The target is an mRNA interferase from Bacteroidota, in a sequence that may be only one domain of it: MVKQYDVYWVDLNPTIGAEMQKIRPCVIVSPKELNIHLDTVIIIPITSAIHGYPYRVGCQLMDRDGEIATDQIRTIDKRRLKSRIATLTTDEIAKLQDILHQMFCE

The starting binder is a nanobody, numbered here sequentially along its chain: QVQLVESGGGLVQAEGSLRLSCLVSGDVPSFYVIGWYRQAPGKQREFVARIYDNGNIEYADSVRGRFTISKDNSKKTLYLQMGSLQPEDTAVYYCRLQVFDSYWGQGTQVTVSS

Folding the sequences together gives this model.
Amino acid sequence: MVKQYDVYWVDLNPTIGAEMQKIRPCVIVSPKELNIHLDTVIIIPITSAIHGYPYRVGCQLMDRDGEIATDQIRTIDKRRLKSRIATLTTDEIAKLQDILHQMFCE
Amino acid sequence: QVQLVESGGGLVQAEGSLRLSCLVSGDVPSFYVIGWYRQAPGKQREFVARIYDNGNIEYADSVRGRFTISKDNSKKTLYLQMGSLQPEDTAVYYCRLQVFDSYWGQGTQVTVSS
């Protein structure tokens, strides 16, 4: 089962033959109720390019600093999920929830 | 820092076999994706095969059924067993380890003669 706030390797390439190089870590942000019933999930990519843009959230992943790029939130087909990496920490989840609330509800 | 060193390339006749090795050393992260890419003269580097940390394996369509990727964690070595080689498999083969950033080896030449 795909769980909210798990981080996966995700294939973000278009379905065009030879483009294989855009595998990226992404956090699942869609809630359990959608994840159970839909063939899609909502994800946010995580990047190592730390710019500190507004609404981006810092995290620790694979022994590296990362930045959750909330401005790049998107829906993808579950078949693009390749392998689970980790789950965000409680502190990272709280920060992300606060930022998503600010972005969409205020 | 992560270092990758490929070996095992060479000249082989069509329908032949080769086994490539990639030795991984340095400060290797606890979680990563590792695989093989290749670049023929005048062409873009293309994906060949990869292993995710959960053991899942992906192959490019052009090599599925002929190549086998594997790793030996005790030896810190990634392998590519290449069978039924054809002239179009001629390329420099690169090992890639991906965290956020990618680490690449220097490559090993594979030449398949007709």

Every structure and every outcome in what follows is a prediction model's reading of the interface, not a laboratory measurement.

## Mutant 1: F31W and Q98N

We begin with two mutations, F31W in CDR1 and Q98N in CDR3. The pair comes out behind the parent sequence in the prediction, by a plain margin, so the parent stays. In the parent, F31 lies against the target's M62 and I85, and W31 keeps both while adding W9. At position 98, Q98 packs on W9 and bonds to the backbone of I23; the shorter N98 keeps only W9. S30 also loses its hydrogen bonds to the target's D63. My inference is that the extra aromatic contact doesn't repay the lost polar ones, though the two mutations can't be separated.

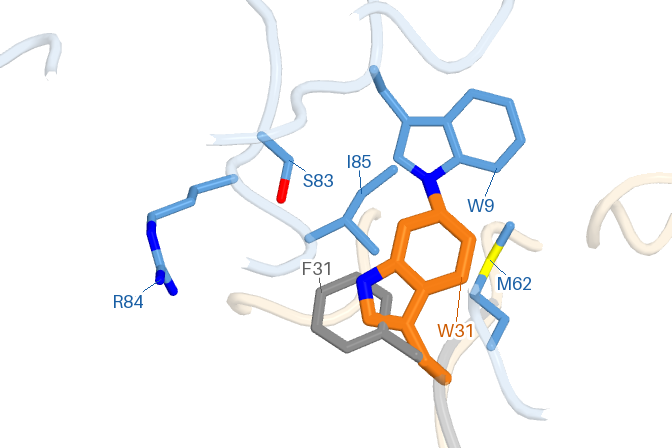
F31W beside the target's W9, M62, S83, R84 and I85, with the old side chain in gray, the new one in orange and the target's residues in blue. Only one of the repeated predictions is pictured each time, with dashes for its possible hydrogen bonds; the text goes by what most predictions agree on, which may be fewer bonds.

## Mutant 2: S30N

Next, a single mutation in CDR1, S30N. It is predicted to leave binding about where it was, and the parent sequence is kept. S30 starts with two hydrogen bonds to the target's D63, one of them from its own backbone. N30 has no steady contact at all. Nearby, N54 exchanges its hydrogen bond to S83 for packing against it, and the binder's D101 forms a salt bridge with the target's R64. That new charge pairing may offset what is lost at D63.

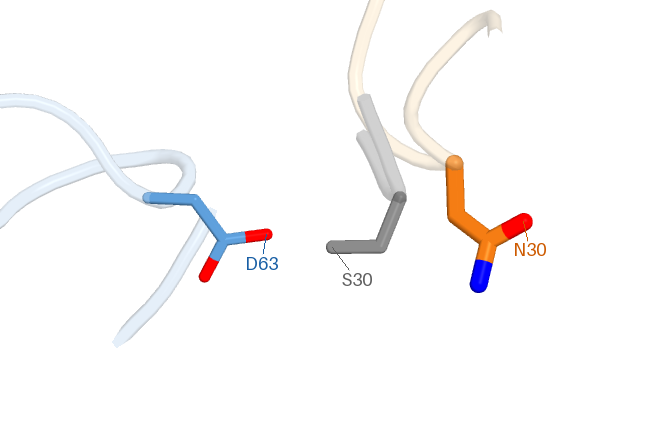
S30N beside the target's D63.

## Mutant 3: S30K and F31T

Now two neighbors in CDR1 change together, S30K and F31T. The prediction again sees no real difference, and we return to the same parent. K30 makes no steady contact, so the bonds to D63 go once more, even though lysine's positive charge could in principle suit an acidic residue. T31 still touches the target's M62 but no longer reaches I85, as one might expect of a smaller side chain. The contacts shrink and the ranking doesn't follow, which they don't explain.

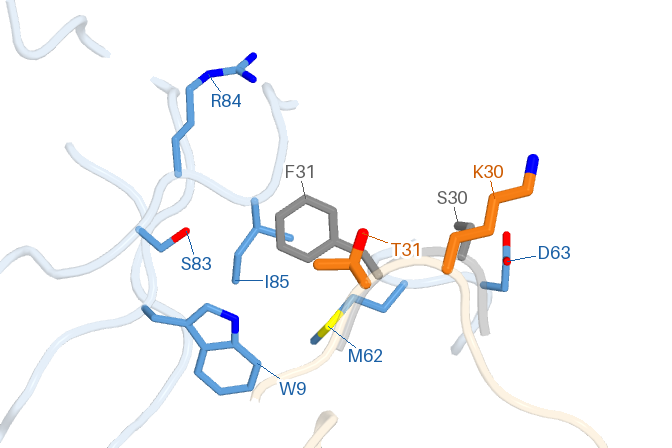
S30K and F31T beside the target's W9, M62, D63, S83, R84 and I85.

## Mutant 4: S30W and F100Q

Here S30W in CDR1 is paired with F100Q in CDR3. This mutant falls far behind in the prediction, and the parent sequence stands. F100 is the parent's broadest contact, lying against P25, I46, T47, S48, L61, M62, R64 and G66 of the target. With both mutations in place, the model no longer settles on a trustworthy placement, so there are no new contacts to read. Swapping a greasy ring for a polar amide probably hurts among those hydrophobic residues, but W30 may share the blame.

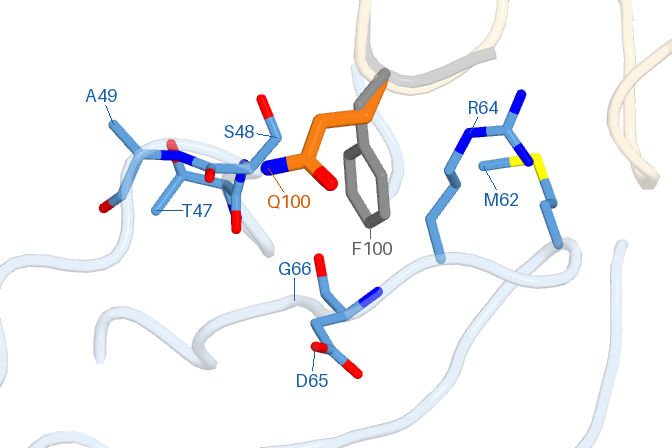
F100Q, with the mutant laid onto the parent's pose, beside the target's T47, S48, A49, M62, R64, D65 and G66.

## Mutant 5: N54Y

One mutation in CDR2 this time, N54Y. It is predicted to diminish binding strongly, and the parent is retained. N54 is a small polar residue with a hydrogen bond to the target's S83. Once tyrosine replaces it, the predicted interface loses its definition, and Y54 can't be assigned any reliable contact. Since this mutation stands alone, the drop belongs to it. The likely reason is size: a bulky ring where a compact side chain had fitted.

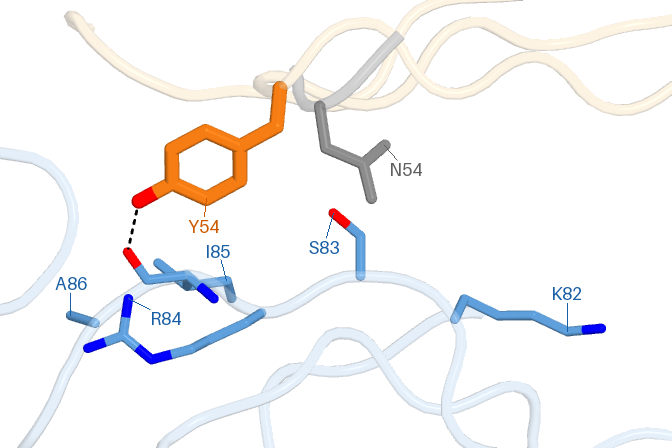
N54Y beside the target's K82, S83, R84, I85 and A86.

## Mutant 6: Y52K

Still in CDR2, we try Y52K. The mutant comes out far behind the parent sequence, which we keep. Y52 lies across the target's W9, K82 and S83. With lysine there, the model can't place the interface with confidence. Lysine gives up the aromatic ring that meets W9 and brings a positive charge toward K82, which is positive too, so repulsion is a reasonable suspicion.

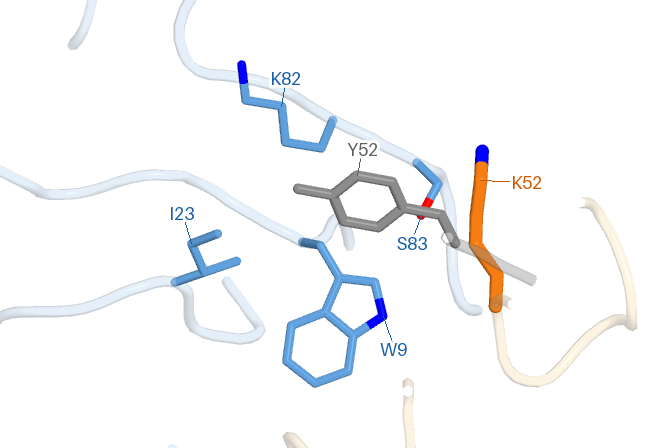
Y52K beside the target's W9, I23, K82 and S83.

## Mutant 7: Y52D

The same position now takes the opposite charge, Y52D. Binding is again predicted to drop by a large margin, and the parent is unchanged. An acidic residue near K82 might look attractive on paper, yet no dependable placement emerges. Taken with Y52K, this suggests that charge alone isn't the issue: what both mutations remove is the broad aromatic surface against W9, K82 and S83.

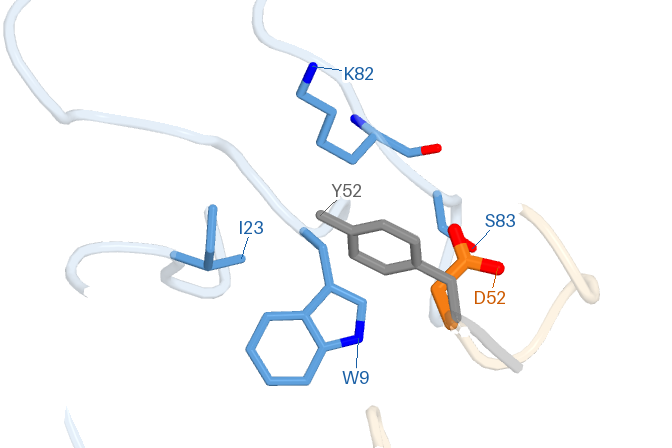
Y52D, with the mutant laid onto the parent's pose, beside the target's W9, I23, K82 and S83.

## Mutant 8: F100L

Back in CDR3, a single mutation, F100L. This one comes out ahead in the prediction, plainly, and becomes the new parent sequence. L100 keeps the target's P25, I46, S48, L61, M62 and R64, and lets go of T47 and G66. S30 also loses both hydrogen bonds to D63. So the mutant ranks higher with fewer listed contacts, and the contacts alone don't say why. Leucine is smaller than phenylalanine but still hydrophobic, and that may simply fit this patch better.

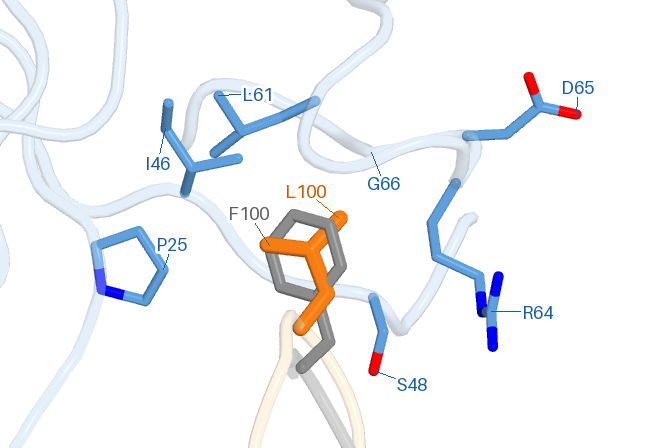
F100L beside the target's P25, I46, S48, L61, R64, D65 and G66.

## Mutant 9: F31R and E58D

On the new parent, F31R in CDR1 joins E58D in CDR2. The pair is predicted to boost binding, again plainly, and it is carried forward. F31 had packed on M62 and I85; R31 keeps I85 and its side chain hydrogen-bonds to the backbone of R84 and I85. D58 holds the salt bridge to K82, while E58's uneasy closeness to the target's acidic D11 is gone. Elsewhere, F47 and R50 pick up Q21, and Q98 loses W9 and I23. The new polar bonds may outweigh those losses, but the gain belongs to the pair.

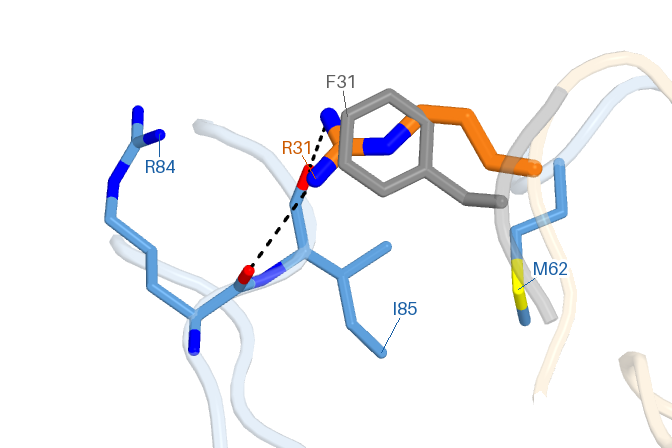
F31R beside the target's M62, R84 and I85.

## Mutant 10: V99T

A small change in CDR3 follows, V99T. The prediction calls it level with the parent sequence, so the parent stays. V99 touches the target's M62 and R64, whereas T99 keeps only M62. Meanwhile Q98 regains its packing on W9 and its bond to the backbone of I23. Threonine is close to valine in size, which may be why so little changes overall.

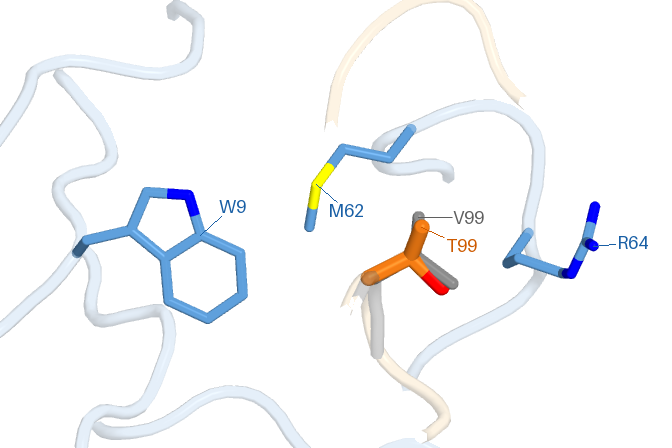
V99T beside the target's W9, M62 and R64.

## Mutant 11: P29R and Y59E

Two mutations at the margins come next, P29R in CDR1 and Y59E in CDR2. The mutant comes out plainly ahead and is the new parent sequence. Neither position explains this directly. P29 had only grazed R64, R29 only grazes D63, and residue 59 has no steady contact before or after. The visible changes lie elsewhere: S30 now packs on M62, and N54 packs on S83 and bonds through its side chain to the backbone of K82. R31 gives up its bond to I85 but keeps R84. Which mutation matters is left open.

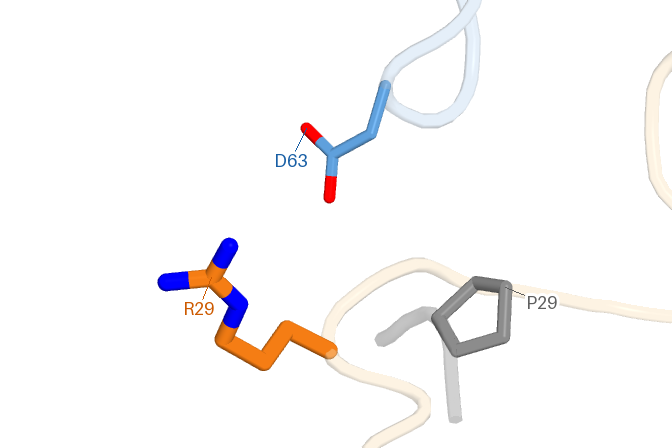
P29R beside the target's D63, with the old binder laid onto the new pose.

## Mutant 12: V99I and Y103F

Two conservative mutations in CDR3 now, V99I and Y103F. Predicted binding holds steady, and the parent is kept. I99 meets the same M62 and R64 as valine did. Y103 had a hydrogen bond to R64, which F103, lacking the hydroxyl, can't make; it merely brushes that residue. The binder's D101 still has its salt bridge to R64, which may cushion the loss.

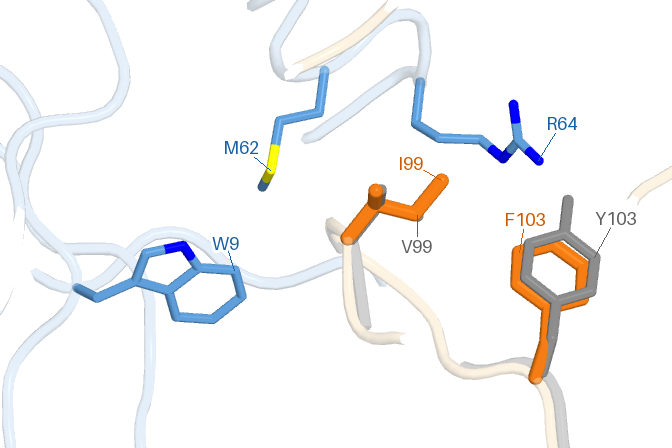
V99I and Y103F beside the target's W9, M62 and R64.

## Mutant 13: N54D

We return to CDR2 with N54D. It ranks about even with the parent sequence, which isn't replaced. N54 bonds to the backbone of K82 and packs on S83; D54 hydrogen-bonds to S83 instead. One polar contact stands in for another, and the side chain stays about the same size, which plausibly accounts for the even result.

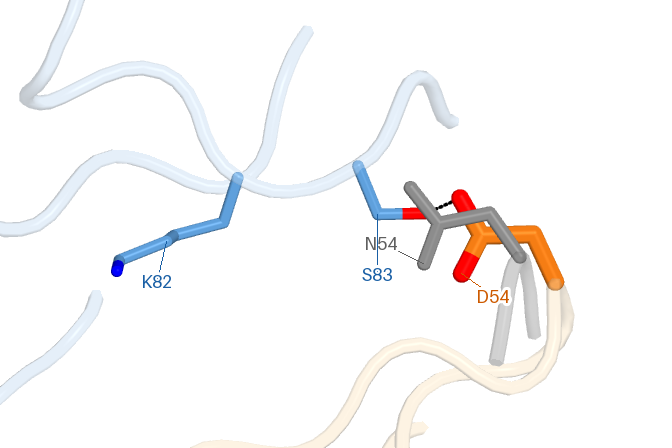
N54D beside the target's K82 and S83.

## Mutant 14: Y52P and D101Q

This mutant joins Y52P in CDR2 to D101Q in CDR3. It lands far behind in the prediction, and the parent remains. Y52 now packs on I23 as well as W9, K82 and S83, and D101 has its salt bridge to R64. Proline lacks the ring and glutamine lacks the charge, so both contacts are at risk. The model finds no reliable placement, and the shares can't be divided.

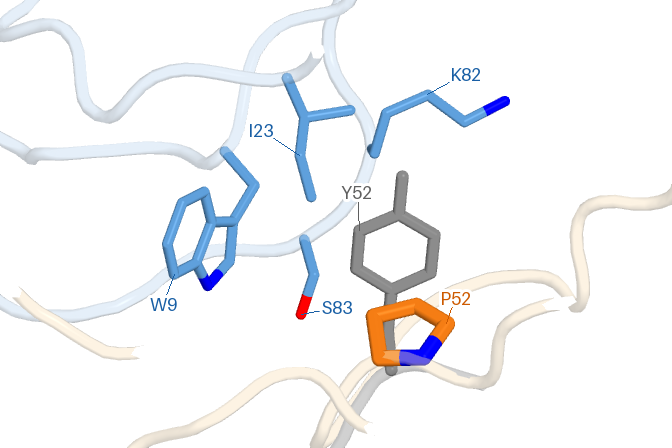
Y52P, with the mutant laid onto the parent's pose, beside the target's W9, I23, K82 and S83.

## Mutant 15: R50Y and N54W

Two CDR2 mutations, R50Y and N54W, are tried together. Binding is predicted to diminish sharply, and we keep the parent sequence. Y50 still packs on I23 but loses the bond to the backbone of Q21. W54 still packs on S83 but loses the bond to the backbone of K82. V33 and Q98 also stop packing on I23, though Q98 bonds to its backbone. The lost polar bonds are a likely part of the story, with neither mutation singled out.

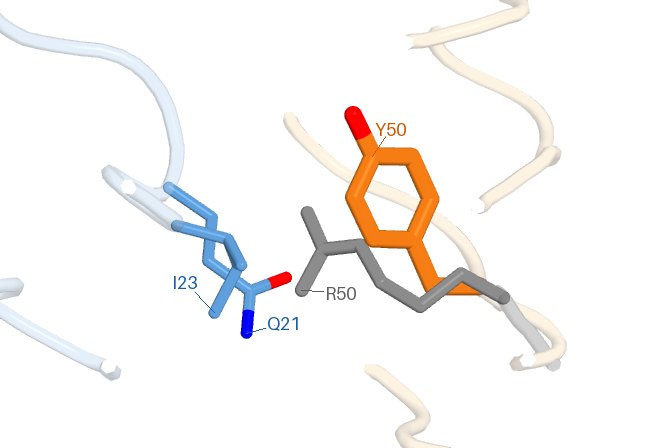
R50Y beside the target's Q21 and I23.

## Mutant 16: Y52R and Y103V

Finally, Y52R in CDR2 goes with Y103V in CDR3. The pair falls far behind, and the parent stands. Y52's contacts with W9, I23, K82 and S83 are no longer confidently predicted, nor is Y103's bond to R64. Arginine is long, but it is no aromatic ring and it carries K82's own charge, so Y52R is a natural suspect, though not an isolated one.

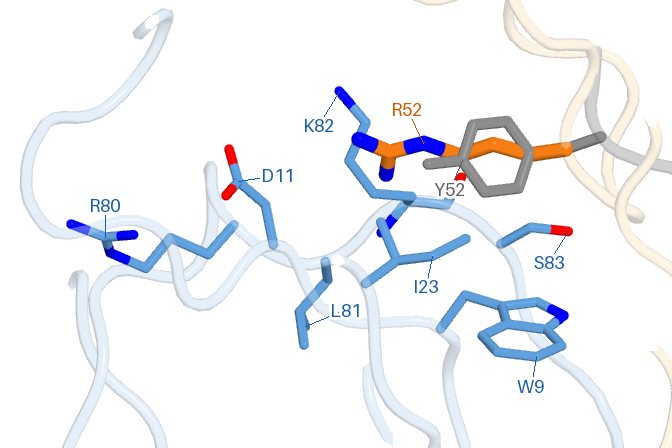
Y52R, with the mutant laid onto the parent's pose, beside the target's W9, D11, I23, R80, L81, K82 and S83.

## What this target wants

The best design overall is the mutant that added P29R and Y59E, on top of F100L, F31R and E58D. It is predicted to bind far better than the starting nanobody: QVQLVESGGGLVQAEGSLRLSCLVSGDVRSRYVIGWYRQAPGKQREFVARIYDNGNIDEADSVRGRFTISKDNSKKTLYLQMGSLQPEDTAVYYCRLQVLDSYWGQGTQVTVSS

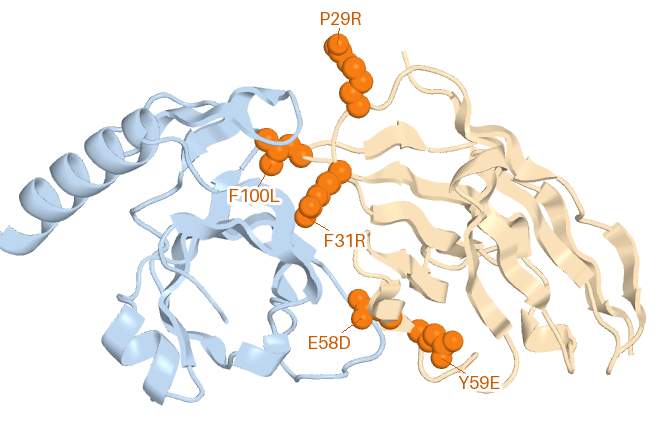
The whole final complex, with the target in pale blue, the binder in pale orange and the side chains that differ from the start as orange spheres.

The predictions favor an aromatic residue at position 52, lying over W9, I23, K82 and S83. Lysine and aspartate each fail there alone, and proline and arginine fail in pairs. Position 54 wants something small and polar near K82 and S83: asparagine and aspartate rank alike, tyrosine fails alone, and tryptophan fails beside R50Y.

At position 100, facing P25, S48 and R64, leucine is favored over phenylalanine, and a polar glutamine looks risky, though it was tried only with S30W. Position 99 tolerates small changes against M62 and R64. Arginine at 31 and aspartate at 58 are favored as a pair, the first bonding to the backbone of R84, the second to K82 by a salt bridge. An acid at 101 to meet R64 and an arginine at 50 to reach Q21 look worth keeping, though each was tested only in company.

Position 30 matters less than its early bonds to D63 suggest, since asparagine there changes little. Above all, the predictions advise against giving up the ring at 52 or crowding position 54.